# Changing a helical minibinder against ribosomal protein bS20

A tyrosine flanked by leucines and arginines sits at the heart of this site on bS20, a protein of the bacterial small ribosomal subunit. All structures and outcomes described here are computed predictions, and none was measured in an experiment.

The target sequence: MANHFSALKRARQTTKRTARNRANASRLRTQLRAFREALAKGDKAGAERIYRETASALDKAIQKGVLHENTAARYKSRLNVRLNGLK

The starting binder, 86 residues long: SEEEEERERAIREDIEMLREFRRDLEEARRRRRGGDSEAVQVIIVIAKEYMALLAEEVKGSPELRRKFERAARDLEEIIRYFEEAQ

Folding the sequences together gives this model.
Amino acid sequence: MANHFSALKRARQTTKRTARNRANASRLRTQLRAFREALAKGDKAGAERIYRETASALDKAIQKGVLHENTAARYKSRLNVRLNGLK
Amino acid sequence: SEEEEERERAIREDIEMLREFRRDLEEARRRRRGGDSEAVQVIIVIAKEYMALLAEEVKGSPELRRKFERAARDLEEIIRYFEEAQ
Repeated sequence: MANHFSALKRARQTTKRTARNRANASRLRTQLRAFREALAKGDKAGAERIYRETASALDKAIQKGVLHENTAARYKSRLNVRLNGLK
Repeated sequence: SEEEEERERAIREDIEMLREFRRDLEEARRRRRGGDSEAVQVIIVIAKEYMALLAEEVKGSPELRRKFERAARDLEEIIRYFEEAQ
């Protein structure tokens, strides 16, 4: 059994990592929601700006090993199709 | 119309993307990743926002809506597994 102090240190590190992961996920959700809302409004200029920011965030997730490259590429492609469908 | 056909084709491809998100989450479960892992959290966020996007787009087509709802139900089941397994 790990000693008491080692277990407490690991518990604190796990809690901090979990909070960071949730904050990162929350920021991504805000970006994707804003993109969806811009598409619904037909705001192509706004959607283009948000798409670039979203694509950058997805690329960082790939680099961290968080998101599979194939999944991210396909997802970005599907968002880009909608962006290009705006007039 | 050509625009209608292209839109419906895109929606069908996006419904298929929900199945890909489900497969990714099932792989994460098989690899024993927790619901608090960054990978799982990112996939869940992407999946939920994509479902919200599609829900609006299928409203005008009962056929596409039924197809979407089946795929979304399956995806939500695996998402719920992770959210309850905390």

That tyrosine is the target's Tyr75. The binder's first helix lays Met17 against it and offers acidic side chains to the target's Arg74, Arg78 and Arg82. The second helix brings Ile46 and Tyr50 to the same ring and Val42 to the target's loop at Val66 and Leu67. Each trial is built on and compared with the reference, the best design so far, which at first is the starting binder.

## Trial 1: Ile43 to Tyr and Glu57 to Ser

Changing Ile43 to Tyr and Glu57 to Ser, both in the second helix, has a large positive predicted effect. The isoleucine only grazes the target's Leu67, whereas the tyrosine rests against it and hydrogen-bonds to the backbone of His68. Position 57 trades a salt bridge to target Arg82 for a hydrogen bond, and the first helix gains hydrogen bonds to target Thr71 and His68. A better hold on the loop is a plausible cause, though neither change is tested alone. Both enter the reference.

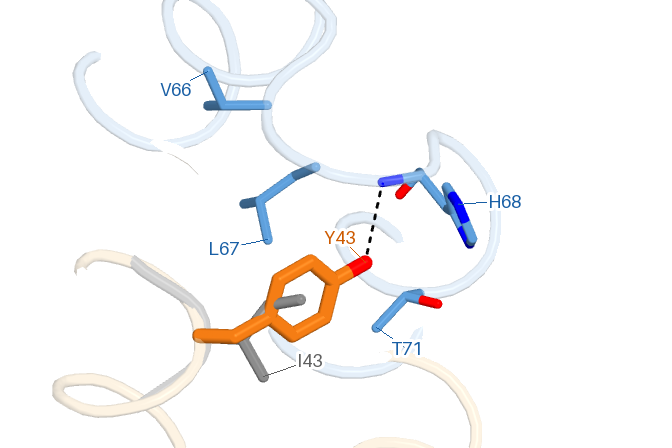
Ile43 to Tyr, with the old side chain gray, the new one orange, and target Val66, Leu67, His68 and Thr71 blue. Only one of the repeated predictions is pictured each time, with dashes for its possible hydrogen bonds; the text goes by what most predictions agree on, which may be fewer bonds.

## Trial 2: Glu49 to Ser

For Glu49 to Ser, the predicted effect is strongly negative. From the second helix, the glutamate lies along the target's Leu32 and Arg33 and forms salt bridges with Arg33 and Arg36. Serine keeps the leucine contact and hydrogen-bonds to target Arg36 and Tyr75, but these neutral bonds apparently cannot replace the reach and charge of glutamate.

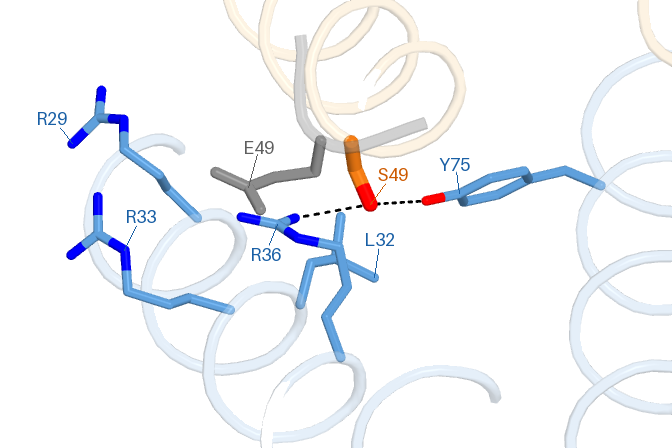
Glu49 to Ser, with target Leu32, Arg33, Arg36 and Tyr75.

## Trial 3: Met17 to Lys

Met17 to Lys has a large negative predicted effect. Methionine touches the target's Arg74 and Tyr75, while lysine keeps only the arginine, and the binder's Phe21 also leaves the tyrosine. The likely trouble is a positive charge among arginines, where a flexible nonpolar chain had covered an aromatic ring.

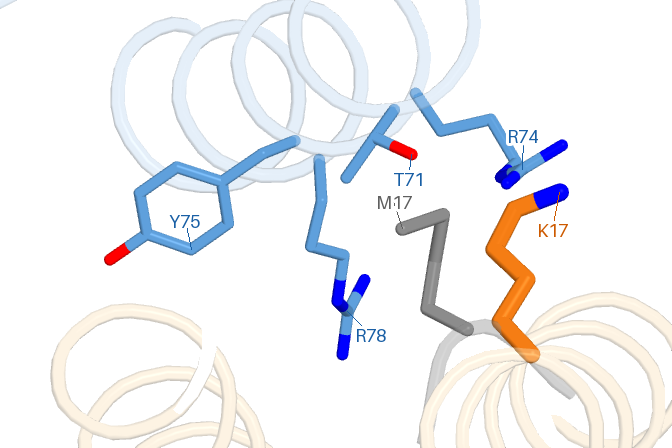
Met17 to Lys, beside target Arg74, Tyr75 and Arg78.

## Trial 4: Glu38 to Asp and Leu54 to Tyr

With Glu38 to Asp and Leu54 to Tyr, at opposite ends of the second helix, the predicted effect is negative. The shorter acid still meets the target's Val66 but loses Asn21 and the salt bridge to Lys64. The tyrosine leans on target Arg82, which leucine only brushes, and bonds to the backbone of Arg78. Meanwhile the binder's Asp14 and Ser57 lose their polar links to Arg82, so the new contacts may not repay the old.

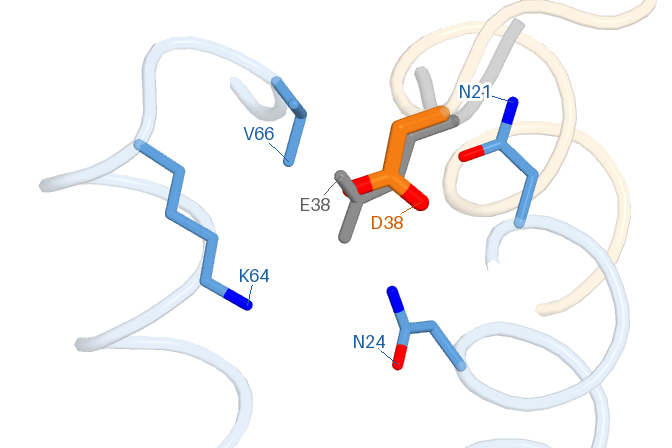
Glu38 to Asp, with target Asn21, Asn24, Lys64 and Val66.

## Trial 5: Asp14 to Phe

The predicted effect of Asp14 to Phe is large and negative. This first-helix aspartate forms salt bridges with the target's Arg78 and Arg82, and phenylalanine merely lies against Arg78. Aromatic rings can stack well on arginine, but this pair seems to need a countercharge.

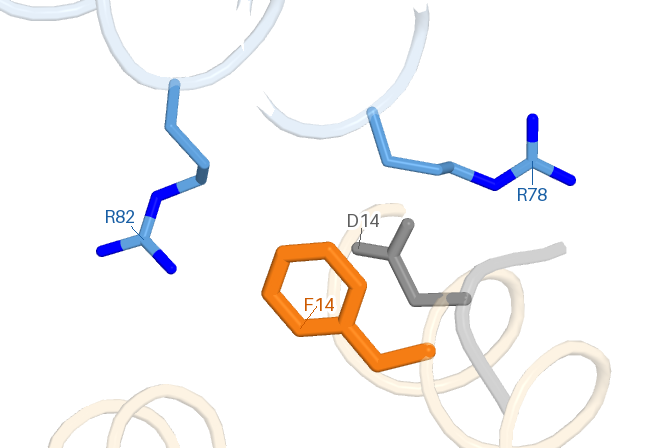
Asp14 to Phe, facing target Arg78 and Arg82.

## Trial 6: Asp36 to Asn

In the loop between the binder's helices, Asp36 to Asn gives a positive predicted effect. Contact with the target's Thr18 and the backbone hydrogen bond to Asn21 persist, while a hydrogen bond to Arg22 replaces the one to Thr18. The new partner may offer better geometry, although the contacts do not show why losing a negative charge helps on so basic a surface. Asn36 is carried forward.

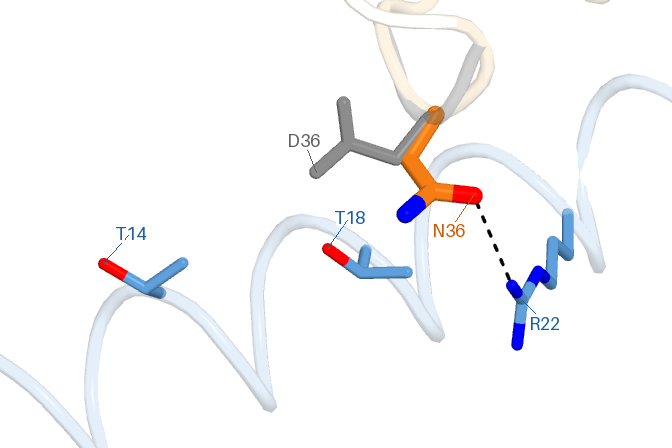
Asp36 to Asn, near target Thr14, Thr18 and Arg22.

## Trial 7: Glu20 to Tyr, Glu38 to His and Ile46 to Leu

Together, Glu20 to Tyr, Glu38 to His and Ile46 to Leu have a roughly neutral predicted effect. Salt bridges to the target's Arg74 and Lys64 disappear, and the binder's Asn36 loses contacts. In return, Tyr20 lies against target Thr71 and Arg74, and Leu46 keeps Tyr75 while exchanging target Leu32 for Leu28, Leu58 and Leu67. Added packing may offset the polar losses. The reference stays as it is.

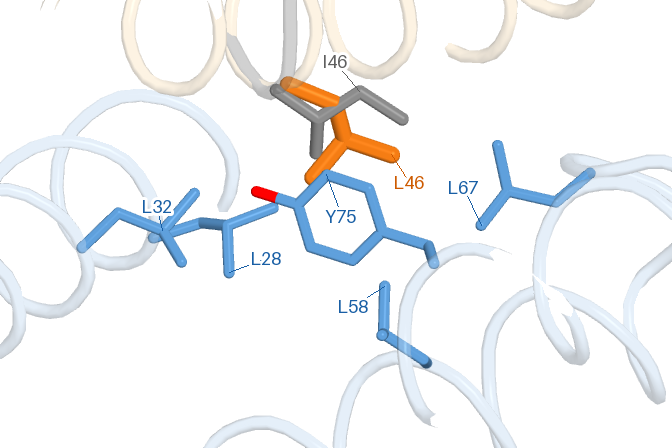
Ile46 to Leu, among target Leu28, Leu32, Leu58, Leu67 and Tyr75.

## Trial 8: Glu13 to Ile, Asp24 to Arg and Gln41 to Leu

For Glu13 to Ile, Asp24 to Arg and Gln41 to Leu, the predicted effect is positive. Glu13 and Gln41 hardly reach the target, whereas Ile13 settles against its Arg78 and Leu41 against its Asn21 and Arg22. In the first helix, Arg24 meets target His68 and bonds to Thr71 just as the aspartate does. Nonpolar contact with the arginines' aliphatic stems may explain the gain, but no change is isolated. All three join the reference.

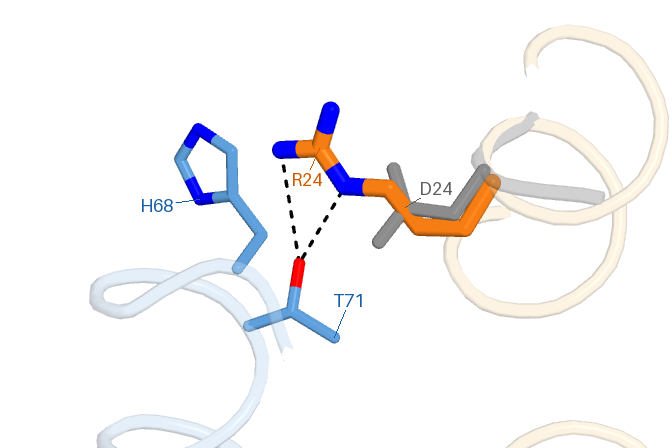
Asp24 to Arg, with target His68 and Thr71.

## Trial 9: Met17 to Gln

Met17 to Gln produces a strongly negative predicted effect. The binder can no longer be placed reliably, so there are no new contacts to read. Glutamine is about as long as methionine, which suggests, as lysine does, that nonpolar character matters beside the target's Tyr75.

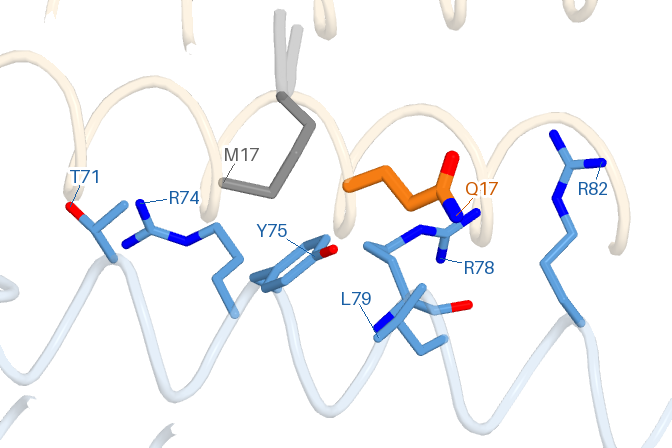
Met17 to Gln, laid onto the reference pose beside target Arg74, Tyr75 and Arg78.

## Trial 10: Arg24 to Ser and Tyr43 to Phe

Pairing Arg24 to Ser with Tyr43 to Phe has a negative predicted effect. Serine gives up the target's His68 and Thr71 and finds no lasting partner. Phenylalanine keeps target Leu67 and adds Thr71, but without a hydroxyl it cannot bond to the His68 backbone. Either loss could be responsible.

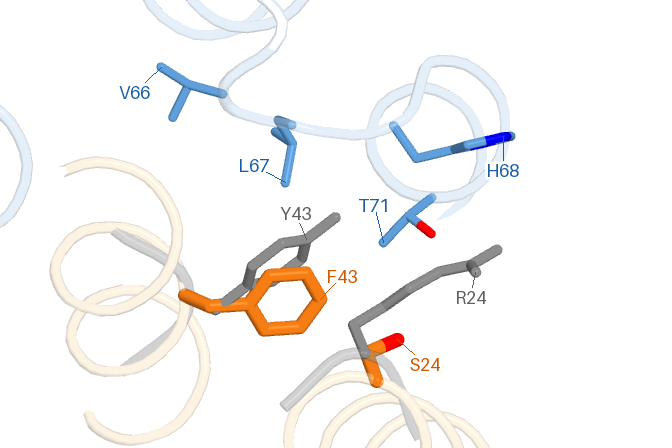
Tyr43 to Phe and Arg24 to Ser, with target Leu67, His68 and Thr71.

## Trial 11: Met17 to Ser, Ala39 to Leu and Leu54 to Ser

Met17 to Ser, Ala39 to Leu and Leu54 to Ser carry a large negative predicted effect, and no dependable pose emerges. Serine is probably too small and polar to cover the target's Tyr75, and leucine could crowd target Val66, where alanine fits. Leu54 has only a glancing contact with target Arg82 to lose.

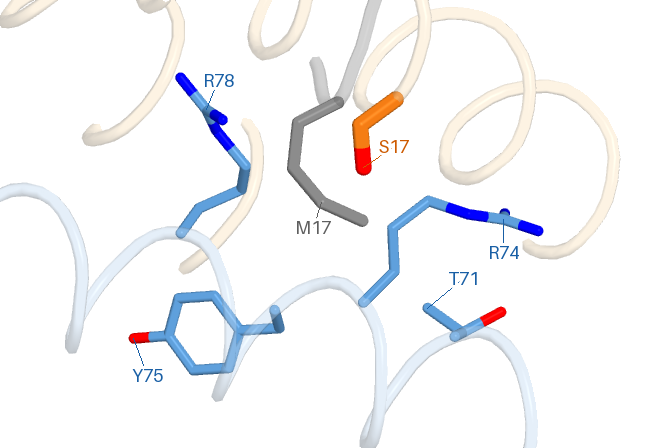
Met17 to Ser, overlaid on the reference pose with target Arg74, Tyr75 and Arg78.

## Trial 12: Ile13 to Gln, Tyr43 to Glu and Glu49 to Lys

When Ile13 to Gln, Tyr43 to Glu and Glu49 to Lys are combined, the predicted effect is strongly negative. Gln13 shifts from the target's Arg78 to Arg74, and Glu43 all but releases Leu67 and His68. Lys49 touches target Leu32 and Tyr75 but cannot form salt bridges with Arg33 and Arg36. That loss echoes trial 2, though the other changes may contribute.

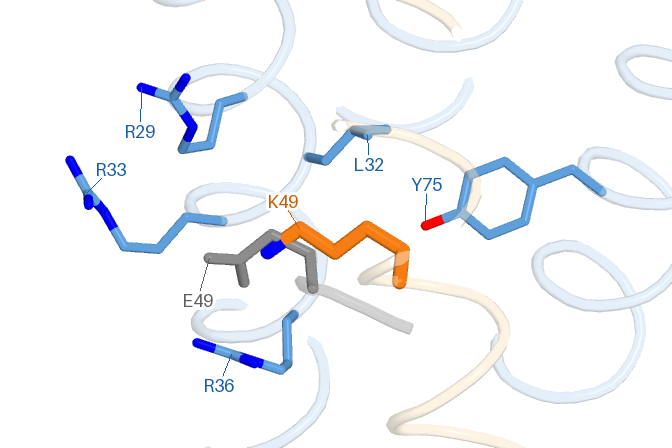
Glu49 to Lys, with target Leu32, Arg33, Arg36 and Tyr75.

## Trial 13: Glu38 to Asp and Val42 to Glu

Glu38 to Asp with Val42 to Glu has a large negative predicted effect and leaves the binder's position uncertain. In the reference, Val42 sits on the target's Val66 and Leu67, where burying a carboxylate would probably be costly. The shortened acid at 38 may also miss target Lys64 again.

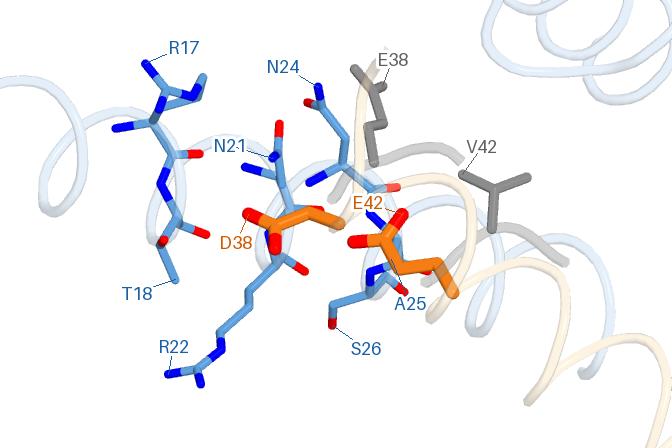
Glu38 to Asp and Val42 to Glu, laid onto the reference pose near target Asn21, Arg22, Asn24 and Ala25.

## Trial 14: Glu20 to Ser, Asn36 to Tyr and Tyr43 to Asn

The predicted effect of Glu20 to Ser, Asn36 to Tyr and Tyr43 to Asn is strongly negative. Ser20 loses the hydrogen bond to the target's Thr71 and the salt bridge to Arg74. Tyr36 only skims target Asn21, abandoning Thr18 and Arg22. Asn43 bonds to the backbone of target Val66 instead of His68 and leaves Leu67. The cost is probably shared among these sites.

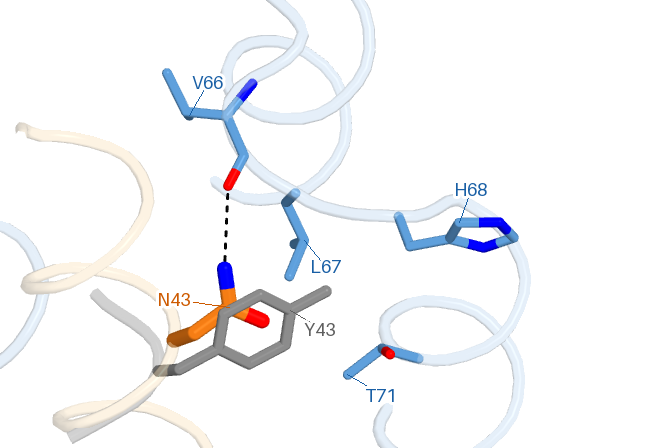
Tyr43 to Asn, beside target Val66, Leu67 and His68.

## Trial 15: Asp14 to Asn and Leu53 to Tyr

From Asp14 to Asn and Leu53 to Tyr comes a large negative predicted effect, with no trustworthy placement. Asparagine keeps the aspartate's shape but lacks the charge that pairs with the target's Arg78 and Arg82. Tyrosine may also be too bulky for the leucine's place between target Arg36 and Arg82.

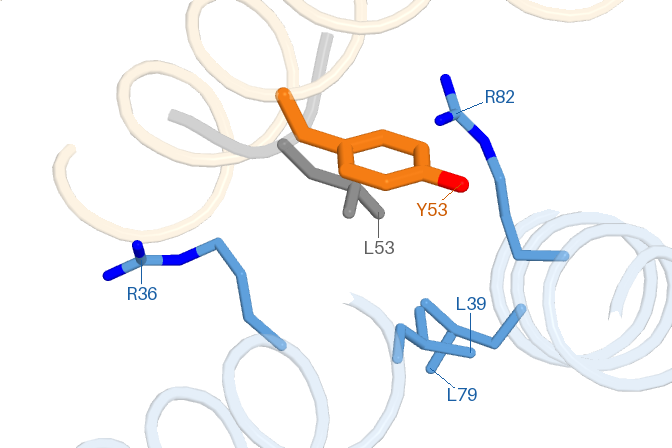
Leu53 to Tyr, superimposed on the reference pose with target Arg36, Leu39, Leu79 and Arg82.

## Trial 16: Ala39 to Asp, Leu41 to Gln and Glu49 to Lys

Ala39 to Asp, Leu41 to Gln and Glu49 to Lys have a strongly negative predicted effect, and the pose is too uncertain to interpret. Judging from the reference, they put a charge against the target's Val66, remove nonpolar contact with Asn21 and Arg22, and point a cation at Arg33 and Arg36. Any of these could hurt.

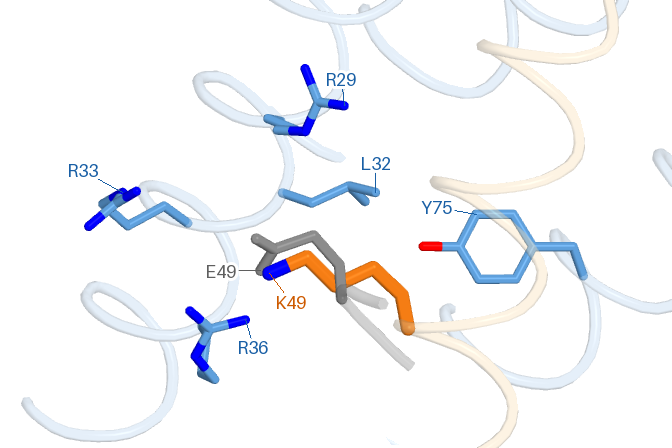
Glu49 to Lys, shown with target Arg29, Leu32, Arg33 and Arg36.

## Trial 17: Ala10 to Gln, Ser37 to Tyr and Val45 to Arg

With Ala10 to Gln, Ser37 to Tyr and Val45 to Arg, the predicted effect is large and negative, and the binder docks differently. Position 10 loses its backbone bond to the target's Arg78 and only grazes Arg52, while position 37 drifts from target Asn21 to Leu67. Val45 nestles among target Ala25, Leu28 and Arg29, but arginine meets Leu32 instead. A long cation may not fit that small seat, although the altered pose obscures the cause.

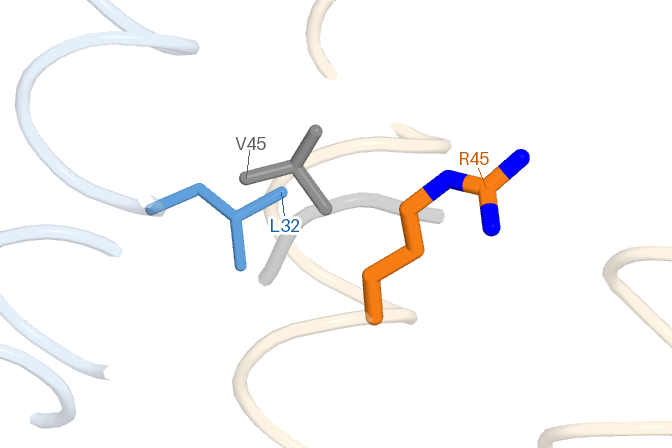
Val45 to Arg beside target Leu32, with the old binder laid onto the new pose.

## Trial 18: Glu38 to Pro and Tyr50 to Phe

Glu38 to Pro and Tyr50 to Phe give a strongly negative predicted effect, without a reliable model of the complex. Proline cannot reproduce the glutamate's links to the target's Lys64 and Asn24, and it restricts the backbone. Phenylalanine removes the hydroxyl from a ring lying against target Tyr75, Arg78 and Leu79. Since trial 7 tolerates losing Glu38, the contacts do not readily explain so large a drop.

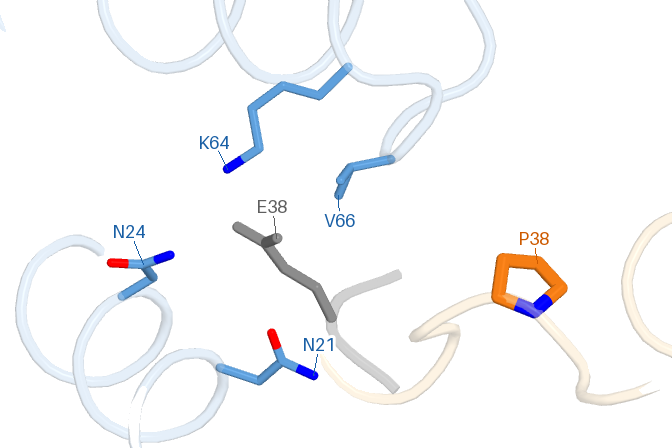
Glu38 to Pro, laid onto the reference pose with target Asn21, Asn24, Lys64 and Val66.

## The resulting design and what bS20 wants

The best design is the reference from trial 8, which carries Glu13 to Ile, Asp24 to Arg, Asp36 to Asn, Gln41 to Leu, Ile43 to Tyr and Glu57 to Ser. Their combined predicted effect is strongly positive relative to the start, and the interface is modelled with confidence.

Its sequence: SEEEEERERAIRIDIEMLREFRRRLEEARRRRRGGNSEAVLVYIVIAKEYMALLAESVKGSPELRRKFERAARDLEEIIRYFEEAQ

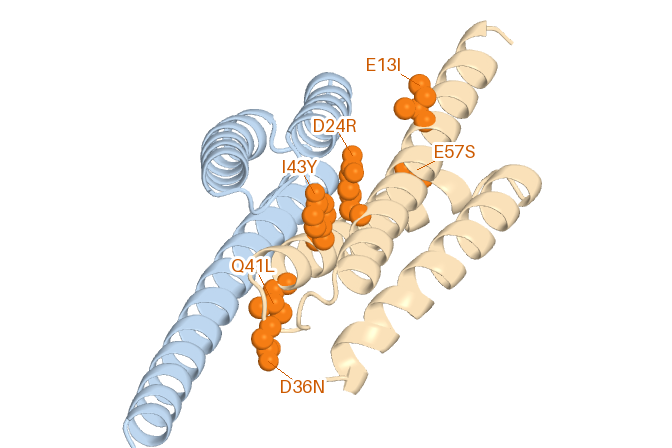
The whole final complex, with the target pale blue, the binder pale orange and side chains that differ from the start as orange spheres.

The predictions favor a nonpolar core bordered by well-placed acids. The clearest evidence, from single changes, supports methionine at binder position 17 against target Tyr75, aspartate at 14 for target Arg78 and Arg82, and glutamate at 49 for target Arg33 and Arg36. Acids are not preferred everywhere, since neutral asparagine does better at 36.

Combined changes suggest, less firmly, tyrosine at 43 to cover target Leu67 and bond to the His68 backbone, aliphatic residues at 13 and 41 against the target's arginines, and a side chain at 24 that reaches target His68 and Thr71. The binder's Phe21, Ala39, Val42, Val45, Ile46, Tyr50 and Leu53 complete the modelled packing. The predictions disfavor polar residues at 17 and removal of the acid at 14 or 49, and they probably also disfavor charge or extra bulk at the small nonpolar positions 39, 42 and 45.